# Nanobody substitutions against a DUF3562 protein

The target is a DUF3562 domain-containing protein from Rhizobiaceae.

Target sequence: MPLEIDMTSDSFDKMVRFLVDDQAVSNDDIRAAIDELDEDLLTARYRSAPVPFERFRLRKVLRAVALERGVGCQSSNSG

Starting nanobody, numbered sequentially along the chain: QVQLVESGGGLVRTGGSLRLSCAASGSSSDDQITKWYRQAPGLQREWIATIILDLYLIYASSVEGRFTGSRENEETVYLYLNNLEPEDTAVYYCEVYDFDDGESYWGQGTQVTVSS

In silico complex, binder last:
């Protein structure tokens, strides 16, 4: 049921859907953005530096978009 | 419901700069995706930038490095147009997708004219 999920969760699904259907954003753009975010997160973890919450949220959005578009990030296509 | 007003357009010379704004009332930035488009006379509307979660994430290659953006507050985003060329002449539109109602909203556009 959608209503008991917090606003972030509902907005997440809608944001993912919107970006999956957005033909202006290429699969290469998505992959590059994910790679950049992964690099930032890895670097921060190695240095014990803080990362803004929005970067985690954005990474989750972009990874979900990649999954739906079939961009080869991971072999996790089972639900 | 969301109401949008673009502003900041005008006439500038080649090499000039402008700051466009998109003011969206009736919703918060956390529940929105904002995109900038432009349309030159006789051409199809061209996407130029996308803002997700207060971040200007993606720019079209035609404007990369020359256009940059920032969020002023929950209602207003800016798009800075630098090193303008005559080919940048167009009506610039913002689109806001509001997750609360699942609808896209458009402003009426702001004219940018770049003279040589």
């Amino acid at each position: 049921m959608p209503l008991e999920i917090d606003m972030t969760s509902d907005s997440f699904d809608k944001m993912v859907r919107f970006l999956v259907d957005d033909q202006a954003v290429s699969n290469d753009d998505i992959r590059a953005a994910i790679d950049e975010l992964d690099e930032d997160l890895l670097t921060a973890r190695y240095r014990s530096a803080p990362v803004p919450f929005e970067r985690f949220r954005l990474r989750k959005v972009l990874r979900a978009v990649a999954l739906e578009r079939g961009v080869g990030c991971q072999s996790s296509n089972s639900g | 419901q969301v109401q949008l007003v673009e502003s900041g357009g005008g006439l500038v010379r080649t090499g000039g700069s402008l700051r466009l704004s998109c003011a969206a009332s009736g919703s918060s930035s956390d529940d929105q995706i904002t995109k900038w488009y432009r349309q030159a006379p006789g051409l199809q509307r061209e996407w130029i930038a996308t803002i997700i979660l207060d971040l200007y994430l993606i720019y079209a290659s035609s404007v990369e490095g020359r256009f940059t953006g920032s969020r002023e507050n929950e209602e207003t985003v800016y798009l800075y147009l630098n090193n303008l060329e005559p080919e940048d002449t167009a009506v610039y539109y913002c689109e806001v997708y509001d997750f609360d109602d699942g609808e896209s909203y458009w402003g009426q556009g702001t004219q940018v004219t770049v003279s040589s």

Every structure and binding effect here is a computed prediction, plausible but unmeasured.

## Lys35 to Asn

In the binder's CDR1, Lys35 lies against the target's Phe18 and forms a salt bridge with its Asp22. What happens if it becomes Asn?

Predicted affinity falls, and the starting design remains the incumbent. No reliable pose emerges, but a short, neutral amide probably cannot replace lysine's reach and charge.

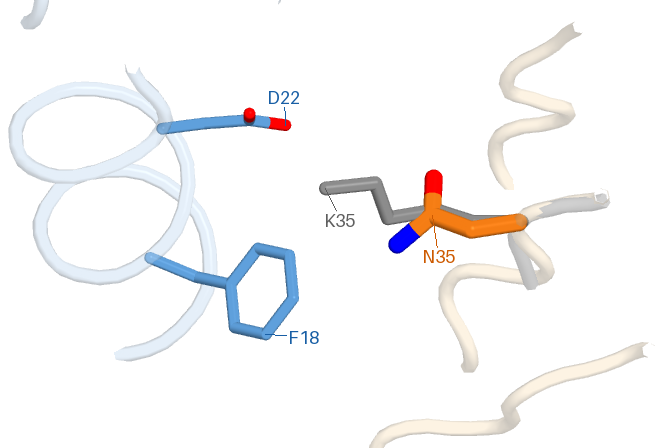
Lys35 to Asn, overlaid on the earlier pose near Phe18 and Asp22, with the old side chain gray, the new one orange and target residues blue. The close-ups each come from a single predicted structure, whose polar contacts are dashed; some don't hold up in repeat predictions, and the text doesn't count them.

## Ile58 to Phe

The binder's Ile58, in CDR2, touches the target's Val25. How does an aromatic ring fare here?

The variant is a better predicted binder and becomes the incumbent. Phe58 keeps Val25 and reaches the target's Asp29, Ile30 and Ala33, apparently covering a largely nonpolar patch that isoleucine left open. Elsewhere, binder Asp31 gains a salt bridge to target Arg57, while binder Ile52 loses target Met15.

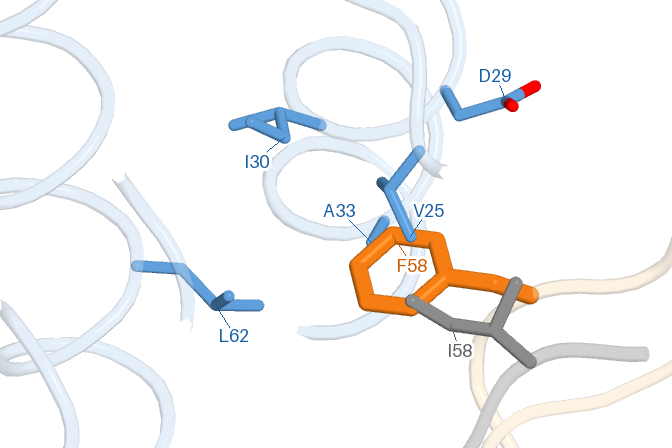
Ile58 to Phe, with target Val25, Asp29, Ile30 and Ala33.

## Asp54 to Ile and Phe58 to Tyr

In CDR2, binder Asp54 only grazes target Glu54, while Phe58 covers the patch around target Ile30. What follows from making the first nonpolar and giving the second a hydroxyl?

The pair is predicted to be damaging and is dropped. The pose is uncertain. Burying a hydroxyl could be costly, but either substitution might be responsible.

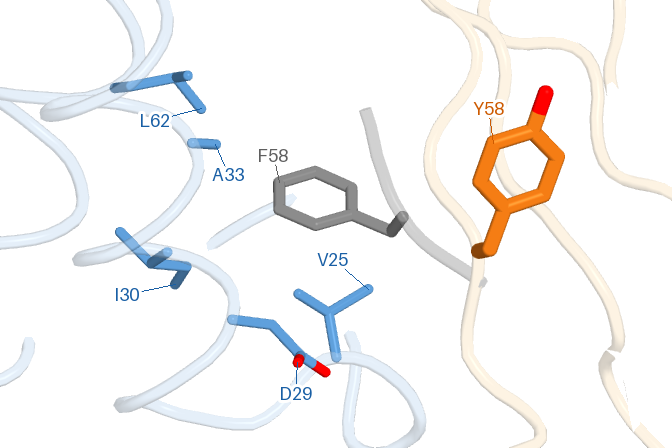
Phe58 to Tyr, overlaid on the earlier pose near target Val25, Ile30 and Ala33.

## Asp54 to Gly

What if the binder's Asp54, with its faint contact to target Glu54, loses its side chain altogether?

Predicted affinity is about level, so the incumbent stays. Gly54 makes no lasting contact, and small gains and losses appear elsewhere. The aspartate seems to contribute little.

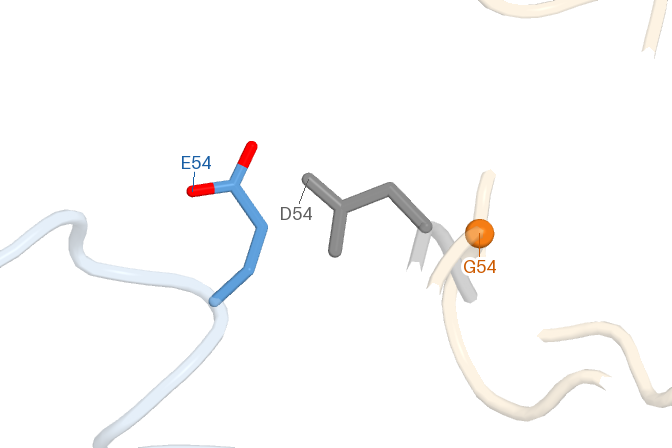
Asp54 to Gly, beside target Glu54.

## Leu55 to Ile

The binder's Leu55, in CDR2, rests on target Leu37, Arg55 and Leu58. Can its isomer do the same job?

This variant is expected to be a weaker binder and is set aside. Its placement is unresolved, though branching next to the backbone may suit this loop poorly.

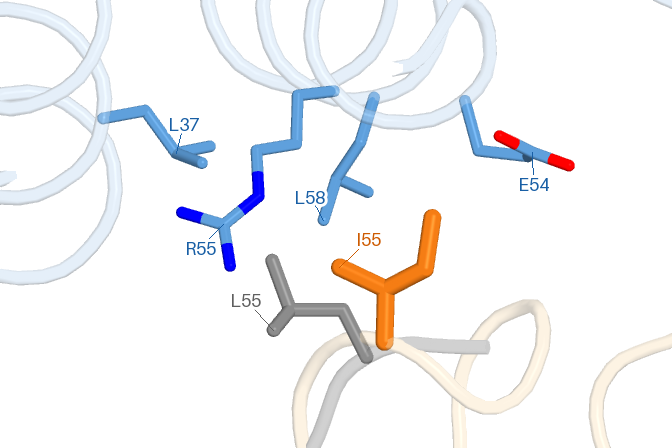
Leu55 to Ile, with target Leu37, Arg55 and Leu58.

## Lys35 to His and Leu53 to His

Binder Lys35 meets target Phe18 and Asp22, and binder Leu53, in CDR2, touches target Met15 and Glu54. What do two histidines bring?

Predicted affinity falls, leaving the incumbent in place. No dependable pose is found. Histidine is mostly uncharged and more polar than leucine, so both the salt bridge and the nonpolar packing could suffer.

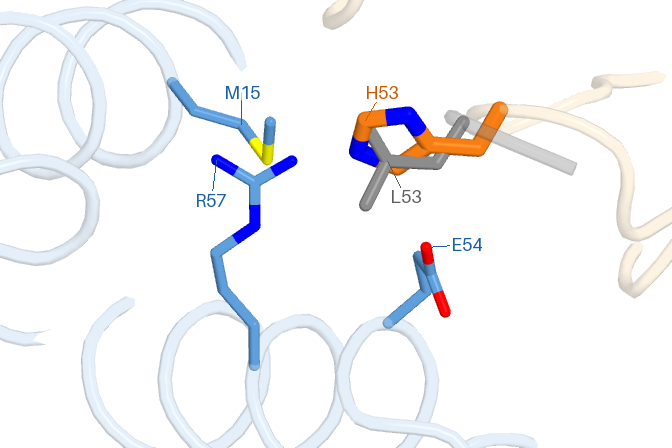
Leu53 to His, with target Met15, Glu54 and Arg57.

## Tyr97 to Phe

In CDR3, the binder's Tyr97 leans on target Phe18. Does its hydroxyl matter?

Removing it is predicted to be tolerated, with no gain to displace the incumbent. Phe97 keeps the contact, suggesting that the ring does the work.

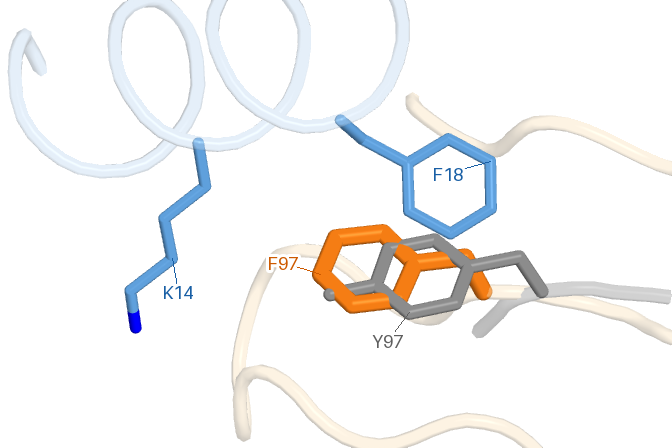
Tyr97 to Phe, with target Lys14 and Phe18.

## Phe58 to Leu and Phe99 to Tyr

Binder Phe58 spans target Val25, Asp29, Ile30 and Ala33. In CDR3, Phe99 contacts target Lys14 and Met15, with a backbone hydrogen bond to the lysine. How do two conservative substitutions fare?

The result is a poorer predicted binder, without a trustworthy pose, and is discarded. Leucine may cover too little of the patch, although Tyr99 could share the blame.

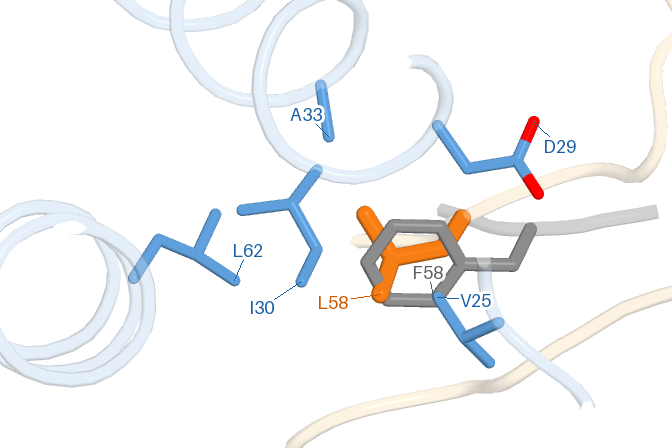
Phe58 to Leu, with target Val25, Ile30, Ala33 and Leu62.

## Asp31 to Glu and Ile33 to Thr

In CDR1, binder Asp31 hydrogen-bonds to target Ser11, touches Met15 and pairs with Arg57. Binder Ile33 sits on target Phe18 and Leu19. What comes of a longer acid and a smaller, polar neighbor?

Together they are predicted to be damaging, and neither is kept. The pose is unclear. Threonine plausibly suits those hydrophobic partners less well, but this trial cannot separate the two effects.

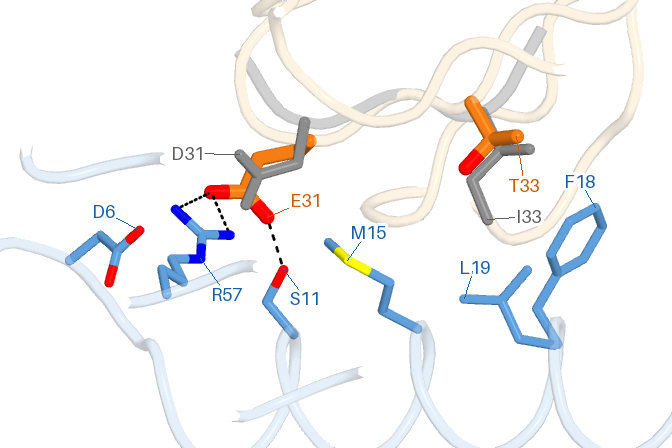
Asp31 to Glu and Ile33 to Thr, with target Ser11, Met15, Phe18, Leu19 and Arg57.

## Phe58 to Arg

The patch under the binder's Phe58 includes the target's acidic Asp29. Could arginine make use of it?

Predicted affinity falls steeply, and Phe58 stays. No credible pose results. Presumably, any attraction to Asp29 cannot pay for placing a charge against target Val25, Ile30 and Ala33.

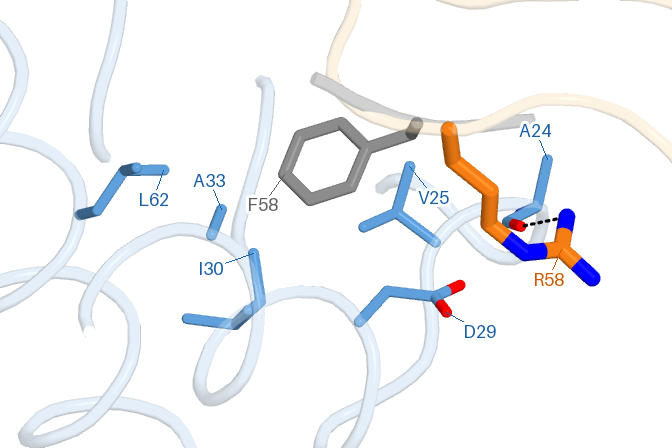
Phe58 to Arg, with target Val25, Asp29, Ile30 and Ala33.

## Asp31 to Ile and Leu57 to Val

Binder Asp31 engages target Ser11, Met15 and Arg57, while Leu57, in CDR2, touches target Ala33 and Leu58. What happens when both become branched, nonpolar residues?

The pair is predicted to be advantageous, giving a new incumbent. Neither new residue holds a steady contact. Binder Ile33 and Ile52 now reach target Met15, and contacts shift around target Glu54 and Arg55. The loops may settle better, but the contacts neither explain the gain clearly nor assign it to one substitution.

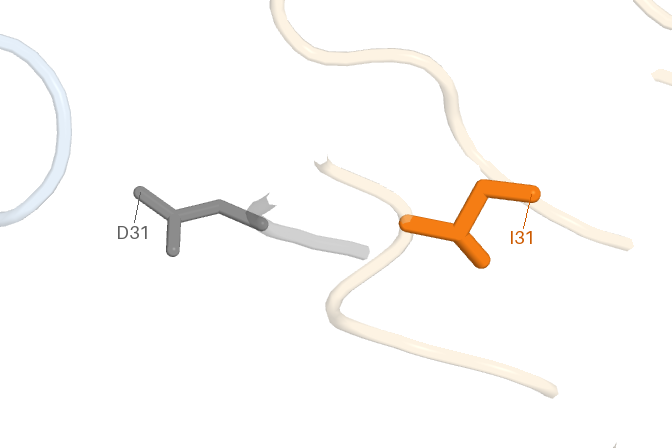
Asp31 to Ile, with the old binder overlaid on the new pose and no target residue close enough to draw.

## Ile52 to Leu and Tyr56 to Lys

In CDR2, binder Ile52 nestles against target Met15, Leu19 and Leu58. Binder Tyr56 lies on target Ala33 and Glu36, hydrogen-bonding to the latter. How do leucine and lysine compare?

This variant is expected to be a much weaker binder and is dropped. Lys56 forms a salt bridge with Glu36 and touches Ala33 and Leu58, but Leu52 retains only Leu19, and binder Phe58 loses target Ile30. The lost packing probably outweighs the new charge pair.

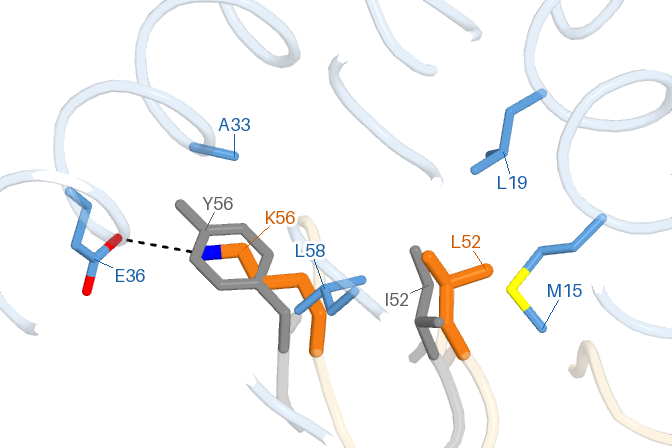
Ile52 to Leu and Tyr56 to Lys, with target Met15, Leu19, Ala33, Glu36 and Leu58.

## Leu55 to Ala

Binder Leu55 now touches target Glu54 and Leu58, and its backbone hydrogen-bonds to target Arg55. How much depends on its size?

Predicted affinity hardly moves, and the incumbent is retained. Ala55 preserves these contacts and also rests on Arg55. Bulk therefore seems dispensable, which fits the idea that isoleucine's shape was its problem.

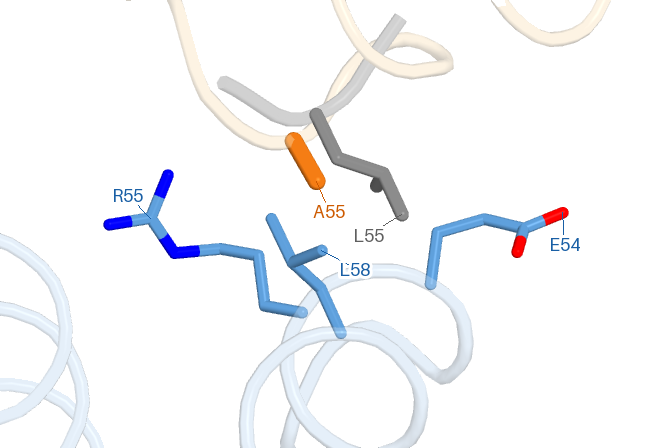
Leu55 to Ala, with target Glu54, Arg55 and Leu58.

## Phe58 to Gln

Can a neutral amide stand in for the binder's Phe58 over target Val25, Asp29, Ile30 and Ala33?

The substitution is predicted to be severely damaging and is not kept. Its pose is undetermined. As with arginine, a flexible polar chain seems a poor cover for this patch.

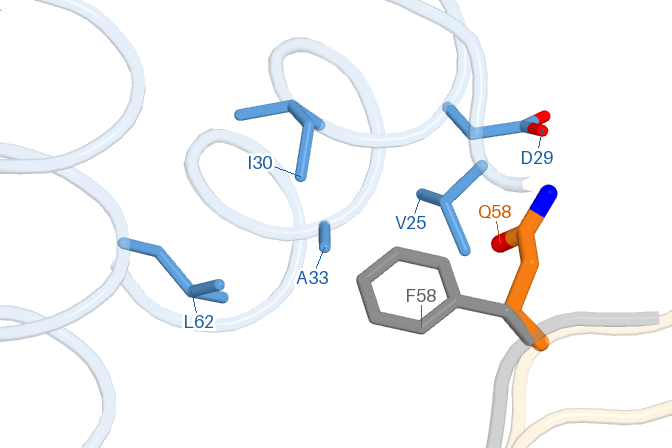
Phe58 to Gln, overlaid on the earlier pose near target Val25, Ile30 and Ala33.

## Leu55 to Phe and Tyr56 to Phe

Binder Leu55 sits by target Glu54, Arg55 and Leu58, and binder Tyr56 touches target Ala33 and hydrogen-bonds to Glu36. What do adjacent phenylalanines do?

They make a far poorer predicted binder, so the incumbent stands. No convincing pose appears. Phe55 may crowd the target, and Phe56 lacks the hydroxyl for bonding to Glu36. Either could matter.

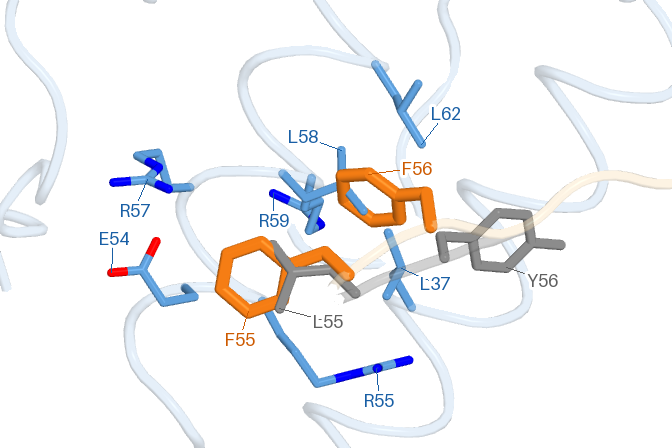
Leu55 to Phe and Tyr56 to Phe, overlaid on the earlier pose near target Glu54, Arg55 and Leu58.

## Asp54 to Gly and Phe99 to Ala

Binder Asp54 now has no stable contact, whereas Phe99 lies against target Lys14 and Met15, with a backbone hydrogen bond to Lys14. What if both shrink?

Predicted affinity rises, and this becomes the incumbent. Gly54 makes no steady contact, and Ala99 touches target Ser11 instead. Binder Thr50 gains a hydrogen bond to target Asp22, binder Leu53 reaches target Leu58, and Phe58 reaches target Leu62, although binder Ile52 loses target Met15.

Removing the ring may let the binder seat better. Gly54 alone was neutral, which points toward Ala99, but that test used an earlier incumbent.

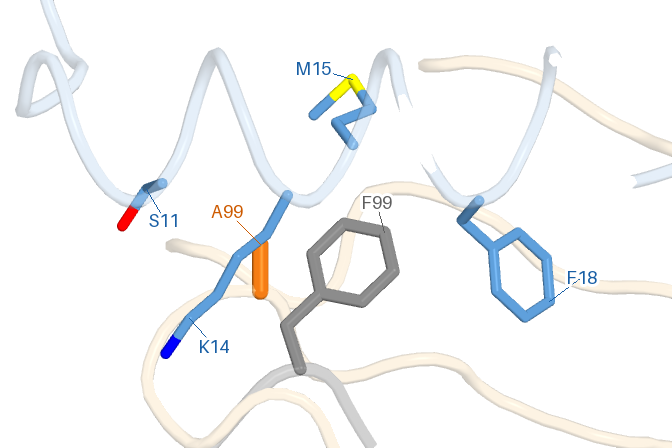
Phe99 to Ala, with target Ser11, Lys14, Met15 and Phe18.

## Tyr97 to Phe and Asp101 to Thr

In CDR3, binder Tyr97 contacts target Lys14 and Phe18, while Asp101 just brushes Lys14. What is the effect of removing a hydroxyl and a charge?

The pair is predicted to be tolerated, and the incumbent stays. The contacts are essentially unchanged, so neither group appears important.

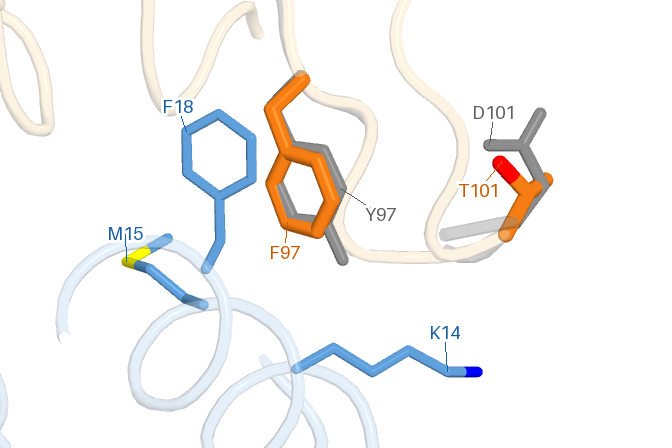
Tyr97 to Phe and Asp101 to Thr, with target Lys14, Met15 and Phe18.

## The resulting design

The best design carries Asp31 to Ile, Asp54 to Gly, Leu57 to Val, Ile58 to Phe and Phe99 to Ala. It is expected to be a much stronger binder than the start, with a moderately confident predicted interface.

Final sequence: QVQLVESGGGLVRTGGSLRLSCAASGSSSDIQITKWYRQAPGLQREWIATIILGLYVFYASSVEGRFTGSRENEETVYLYLNNLEPEDTAVYYCEVYDADDGESYWGQGTQVTVSS

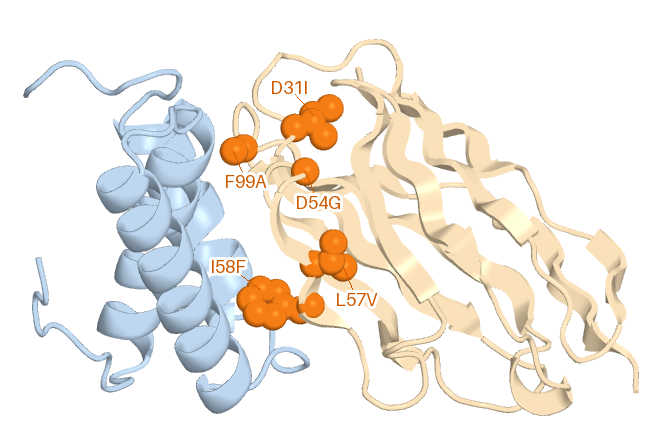
The final complex, with the target pale blue, the binder pale orange and side chains that differ from the start as orange spheres.

## What this target wants

The predictions favor nonpolar packing with a few well-placed polar bonds. The clearest preference is for Phe at binder position 58, over the target's Val25, Ile30, Ala33 and Leu62. Binder Ile33, Ile52 and Leu53 together cover the target's Met15, Phe18, Leu19 and Leu58, and either Tyr or Phe at binder position 97 serves against Phe18.

Among polar contacts, the predictions support keeping binder Lys35, which joins Thr50 at target Asp22, and binder Tyr56 at target Glu36. The evidence for residues 33, 52, 53 and 56 comes only from paired substitutions.

Small side chains suit other binder positions: Ala is tolerated at 55, and Gly54 with Ala99 is favored, as is Ile31 with Val57. The predictions argue against Arg or Gln at 58, Ile at 55 and Asn at 35, and against giving up hydrophobic packing to gain a salt bridge.